A nanobody against nitrogen regulatory protein P-II

The surface we are looking at on nitrogen regulatory protein P-II consists of a helix, a short loop and the exposed edge of a beta strand. A nanobody covers it with its CDR3 loop and part of its framework. All the structures and binding outcomes I describe are computed predictions, with no assay behind them.

Here is the target: MKKIEAIIKPFKLDEVKQALLAFDVMGLTVTEAKGFGPKNARTEFYRGVGYDLDFIPAVKIEVTLDDGASGAVVEAIRQAATTGGAGDGKIFVSSVEKVVRIRTGETGRDAI

And here is the starting nanobody: QVQLVESGGGVVQPGRSLRLSCAASGSISGVKIMGWYRQAPGKQRELVASIDVDVGSTNYADSVKGRFTISRDNSKNTMYLQMNSLKPEDTAVYYCYAEKWLKIGSGTKDIFLYWGQGTQVTVSS

The predicted pose of the binder on its target:
Amino acid sequence: MKKIEAIIKPFKLDEVKQALLAFDVMGLTVTEAKGFGPKNARTEFYRGVGYDLDFIPAVKIEVTLDDGASGAVVEAIRQAATTGGAGDGKIFVSSVEKVVRIRTGETGRDAI
Amino acid sequence: QVQLVESGGGVVQPGRSLRLSCAASGSISGVKIMGWYRQAPGKQRELVASIDVDVGSTNYADSVKGRFTISRDNSKNTMYLQMNSLKPEDTAVYYCYAEKWLKIGSGTKDIFLYWGQGTQVTVSS
């Protein structure tokens, strides 16, 4: 099983969610986040100071799925989330060793 | 936890109308979005229409704008898709779907996705 974590611009959430609905996804978790990095260097330059690092609003989407589907889902998220500009975010793909449903103790595929 | 049952599909001639229904039952508290997807043979499943349950705002695929109307009964248990001016290109299995949103902490939510079994719509002469 694979876990996909996508850090995206907040305004792209609906588009990414819609792209995921083309796949057999059972659910997803959405968390408000902030990324730290270069904002938009020199766009709002008031005093001649040349750098601007800040926390930038973001959203984290988490979805878990079978190994075979992860590549197509990653590409769908990437295409839906991109603007071509700074701060478009990242997608992390991890192998999941174990999943346990808290309510029932079910494991693996039955836990998702 | 959420069960969705579609009805109203069938075979019709081009230019005619159909009205699809989707009855929702079970643990429907927290359903935020409802809508319709369709899948034609050999094609990927695509959005047709969706509605925000609380606000009532709607979204339509370009291919159906002006022809299809999504609505809900005030009872909040049944959603409809009125399909006017049907074309052969509208032939597909139509799926009702729902998103249930659950807040689990400050700034975190789970979105659960539920699908009906689908109803066939065939537009042919």

Numbering is sequential along each chain, without an antibody scheme. Binder residues 107 to 113 run beside target residues M26 to E32, pairing backbone to backbone. On the helix, target L21 meets binder Y37, Y97 and L113, and target K17 forms a salt bridge with binder E99. Substitutions are always in the binder, and each design is built on the best so far, which I call the reference.

We begin with G107M and T108S, which I'd call neutral for predicted binding. Methionine keeps the backbone hydrogen bond to target E32 and adds side-chain contact, while serine preserves threonine's hydroxyl and its bond to target T31. The reference stays.

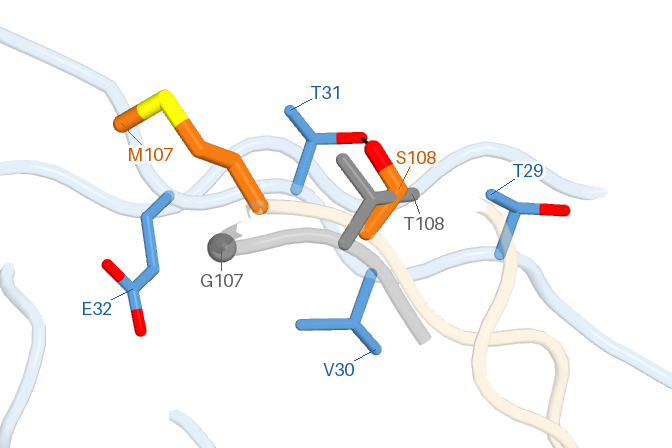
G107M and T108S beside target T29 to E32, with old side chains gray, new ones orange and target residues blue. The close-ups each come from a single predicted structure, whose polar contacts are dashed; the text goes by what most predictions agree on, which may be fewer bonds.

Once W101F and I111K are introduced, the nanobody becomes a far weaker binder in prediction, with no reliable placement on the target. W101 only grazes target K17, but I111 rests against target L28. A charge in that greasy spot is my suspect, though the substitutions aren't tested apart.

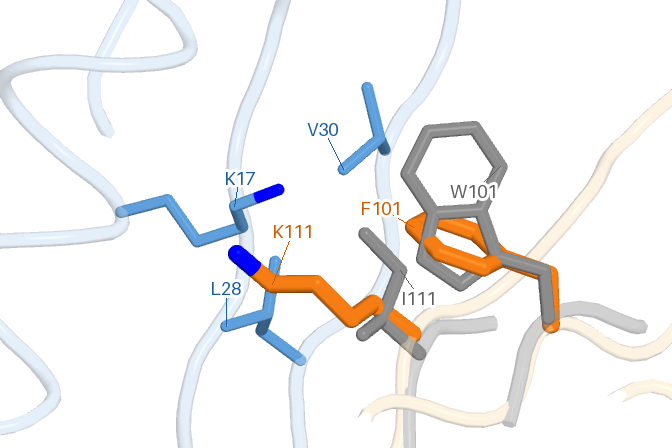
W101F and I111K overlaid on the reference pose, near target K17, L28 and V30.

Now look at T108Y with L113V. The predicted call is sharply reduced binding, and the pose is too uncertain to read. Tyrosine may be too bulky for threonine's place at target T31, or valine too short to cover target L21, V25, M26 and G27 as leucine does.

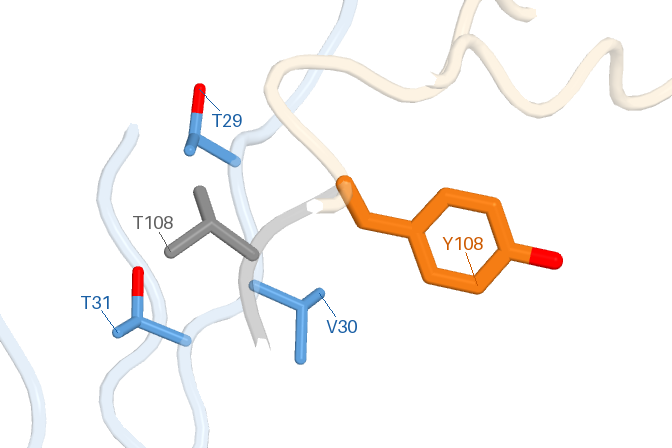
T108Y overlaid on the reference pose, near target T29, V30 and T31.

Next we evaluate D110H with L113I, and the result is a tighter predicted binder than the reference. Histidine retains aspartate's hydrogen bond to target T29, adds one to the L28 backbone, and lies against G27 and L28. Isoleucine gives up target V25 and G27 but holds L21 and M26. The broader contact at 110 may explain the gain, and both substitutions carry forward.

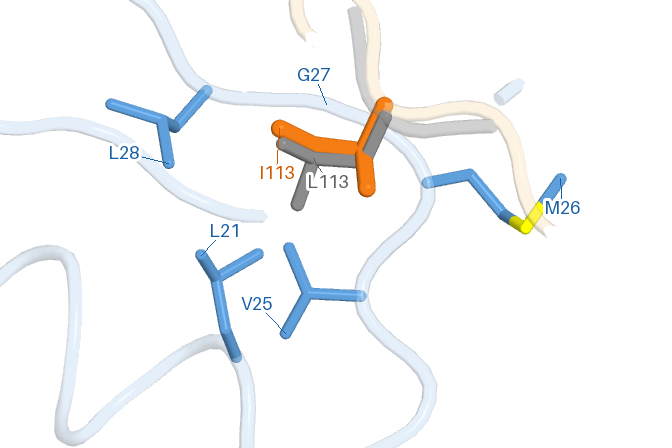
L113I beside target L21 and V25 to L28.

Judged against this new reference, W101I with I111M confers diminished predicted binding. Position 101 loses its faint touch on target K17. Methionine reaches beyond target L28 to K17 and V30, yet binder Y97 and W115 come away from target L21. Perhaps the longer side chain unsettles the neighboring fit.

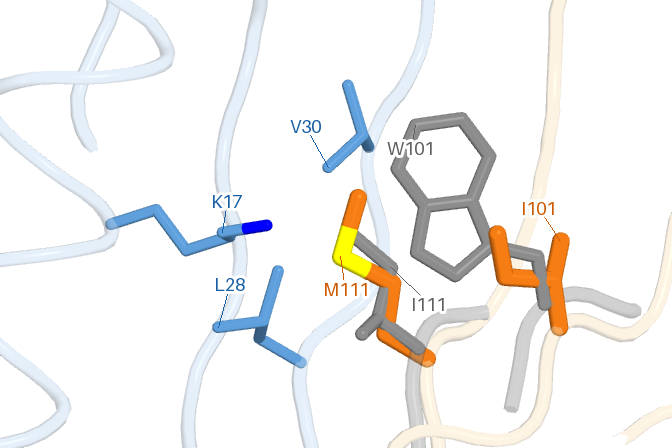
W101I and I111M near target K17, L28 and V30.

I'd call G107N with F112Y a draw in predicted binding. Asparagine adds contact and another hydrogen bond at target E32, to no evident benefit. Tyrosine, like phenylalanine, only skims target M26 and G27. We keep the reference.

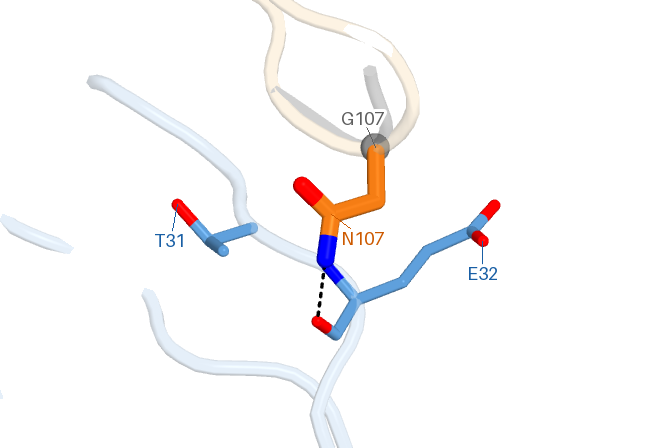
G107N beside target T31 and E32.

With N59E and I113N in place, the nanobody is expected to bind more weakly. Position 59, in CDR2, loses a marginal contact with target Q18, while binder Y37 gains a hydrogen bond there. N113 keeps isoleucine's contacts and bonds to the target V25 backbone, but a polar amide probably suits the greasy L21 and M26 poorly.

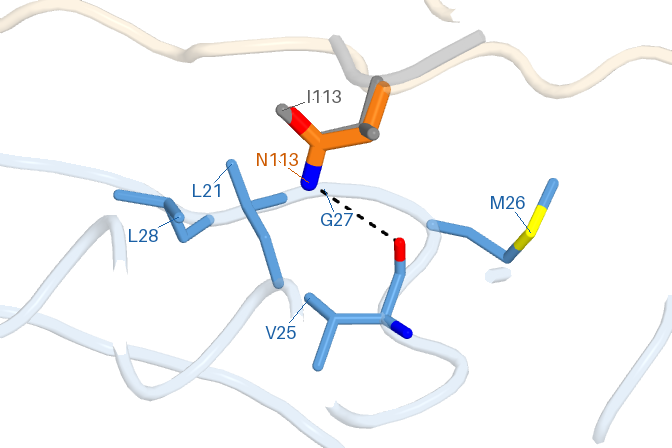
I113N beside target L21 and V25 to L28.

Consider K109Y with H110E. The prediction is essentially unchanged binding, so the reference stands. Tyrosine keeps the backbone bond to target V30, whose side-chain contact passes to binder I111. Glutamate loses histidine's hydrogen bonds to target L28 and T29, and binder T108 loses its bond to target T31. The contacts don't explain the tie, which cautions against calling histidine essential.

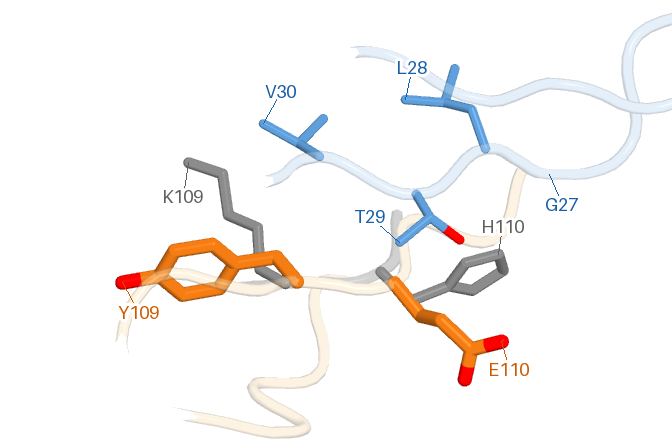
K109Y and H110E along target G27 to V30.

The pair under evaluation now is E99W and F112H, and it gives a far looser predicted binder, without a trustworthy pose. Tryptophan cannot replace glutamate's salt bridge to target K17. That seems the likelier cause, since F112 hardly meets the target, but histidine could contribute.

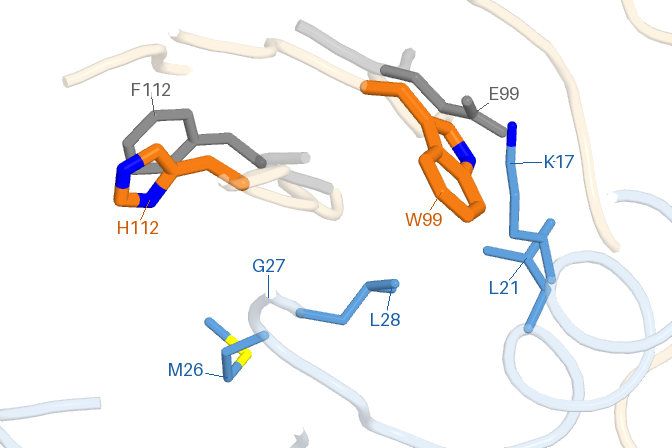
E99W and F112H near target K17, L21 and M26 to L28.

Against the reference, Y97E with G107Y confers no real change in predicted binding, and neither is kept. Glutamate largely lets go of target L21, tyrosine leans on target E32, and binder Y37 bonds to target Q18. Either these effects offset, or the ring at 97 matters little.

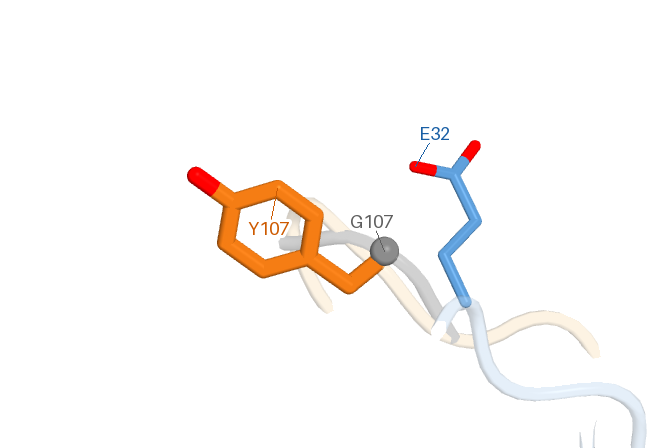
G107Y beside target E32.

I'd call I33Y with G107P a loss for predicted binding. Tyrosine, in CDR1, newly brushes target K17, while proline touches target E32 and retains a backbone bond to it. Proline might strain the paired strand, but the contacts show no clear cause.

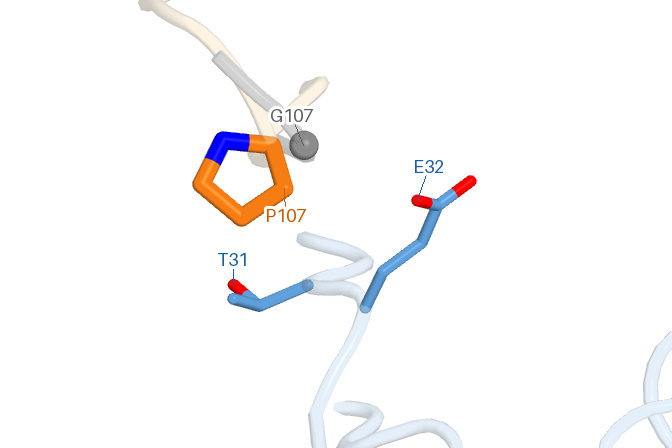
G107P beside target T31 and E32.

Once S106P and G107K go in, the nanobody becomes a tighter predicted binder, and this is our new reference. Neither serine nor proline at 106 holds the target, though proline may stiffen the loop. Lysine keeps the backbone bond and lies against target E32. Other side chains touch E32 without a gain, so positive charge may help, although no salt bridge appears.

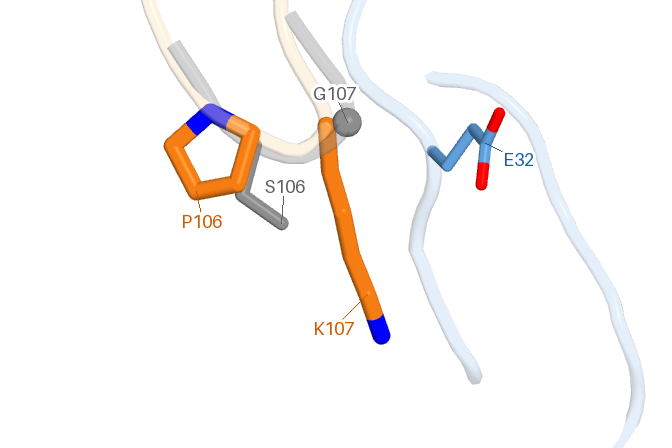
S106P and G107K near target E32.

Turn to I104K with I111M, where the predicted call is reduced binding. Position 104 loses its light touch on target T29. Methionine again reaches target K17, while binder L47, K109 and W115 lose target Q18, V30 and L21, respectively. Binder I113 picks up target V25, but the recurring losses suggest methionine fits awkwardly.

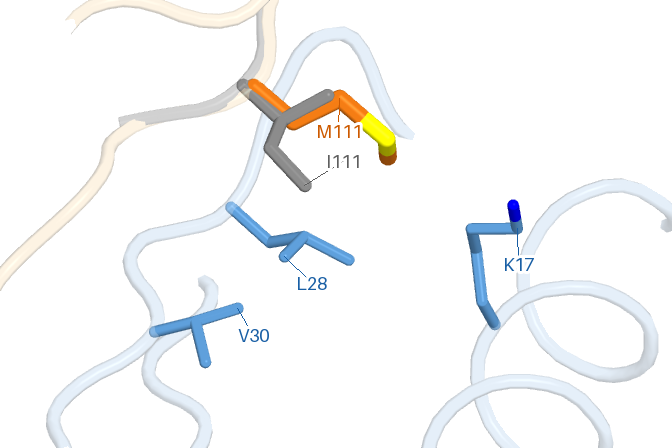
I111M near target K17, L28 and V30.

Here it is Y97N with W101Y being evaluated, and the result is predicted to bind more tightly than the reference. Asparagine abandons target L21, but tyrosine turns tryptophan's glancing contact with target K17 into a hydrogen bond, plausibly through its hydroxyl. Binder Y37 also bonds to target Q18, and binder I113 gains target L28. The credit can't be divided, and both substitutions carry forward.

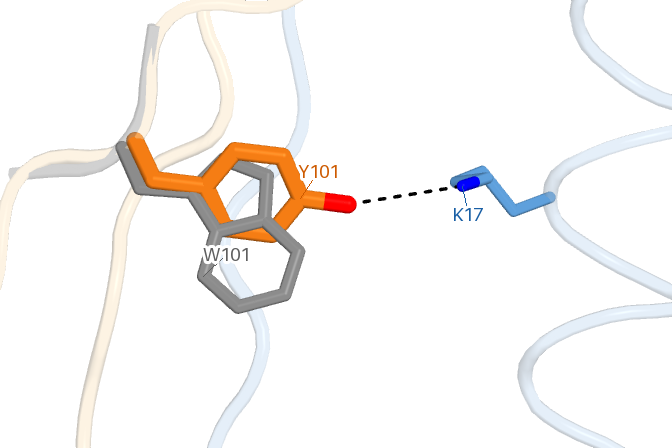
W101Y beside target K17.

Judged against that reference, I111L with F112S greatly diminishes predicted binding, leaving no dependable pose. Leucine moves the branch point of the side chain facing target L28. Serine removes a ring that scarcely touches the target but might support the loop itself.

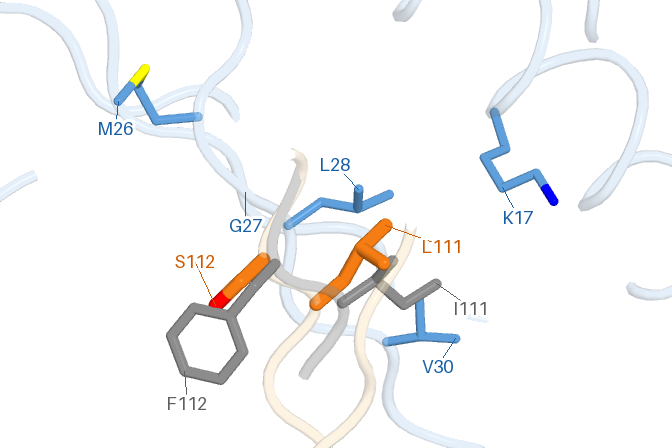
I111L and F112S overlaid on the reference pose, near target K17, M26 to L28 and V30.

I'd call H110F with I111L a heavy loss for predicted binding. Phenylalanine covers target G27 to T29 but cannot make histidine's hydrogen bonds. Leucine reaches target K17, binder K109 loses target V30, and binder I113 shifts from target L28 to V25. Since H110E sheds those bonds in a design that ties, I suspect leucine more.

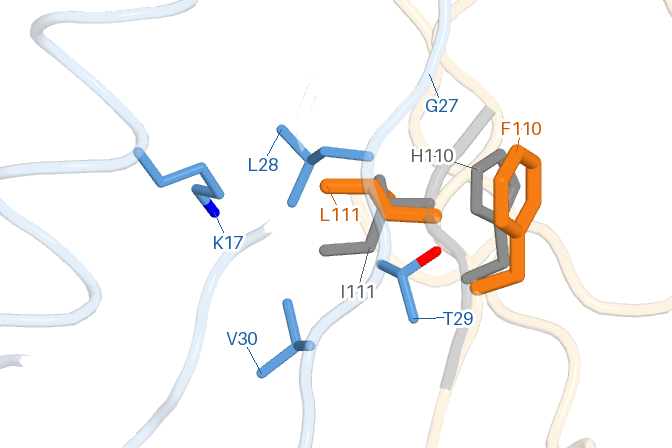
H110F and I111L near target K17 and G27 to V30.

The best design overall combines D110H, L113I, S106P, G107K, Y97N and W101Y. It has a confidently modelled interface and is predicted to bind far better than the start.

Its sequence is: QVQLVESGGGVVQPGRSLRLSCAASGSISGVKIMGWYRQAPGKQRELVASIDVDVGSTNYADSVKGRFTISRDNSKNTMYLQMNSLKPEDTAVYYCNAEKYLKIGPKTKHIFIYWGQGTQVTVSS

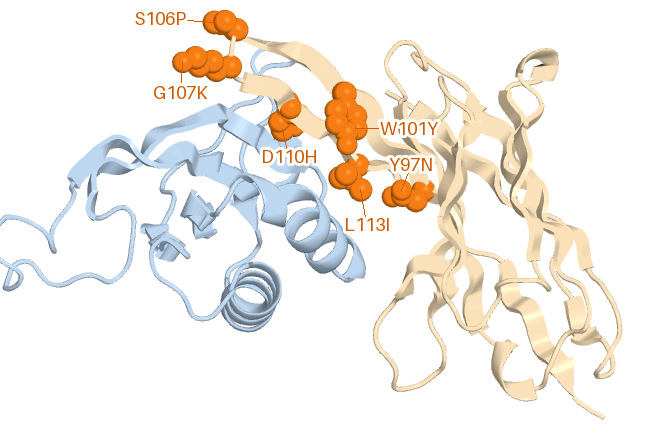
The whole final complex, with the target pale blue, the binder pale orange and side chains that differ from the start as orange spheres.

So what does this target want? The predictions favor a CDR3 whose backbone pairs with target M26, L28, V30 and E32 through binder positions 113, 111, 109 and 107. They favor isoleucine at 111 and 113, against target L28 and L21, and a small hydroxyl side chain at 108 for target T31. Histidine suits 110 and lysine suits 107, though both positions tolerate alternatives. Target K17 is best met by binder E99 and Y101, while framework Y37, Q44, R45 and L47 cover target Q18 and L21 to D24.

With the caution that every substitution comes paired with another, the predictions argue against replacing I111, even with leucine or methionine, and against losing the acid at 99. They also disfavor valine or asparagine at 113, tyrosine at 108 and proline at 107.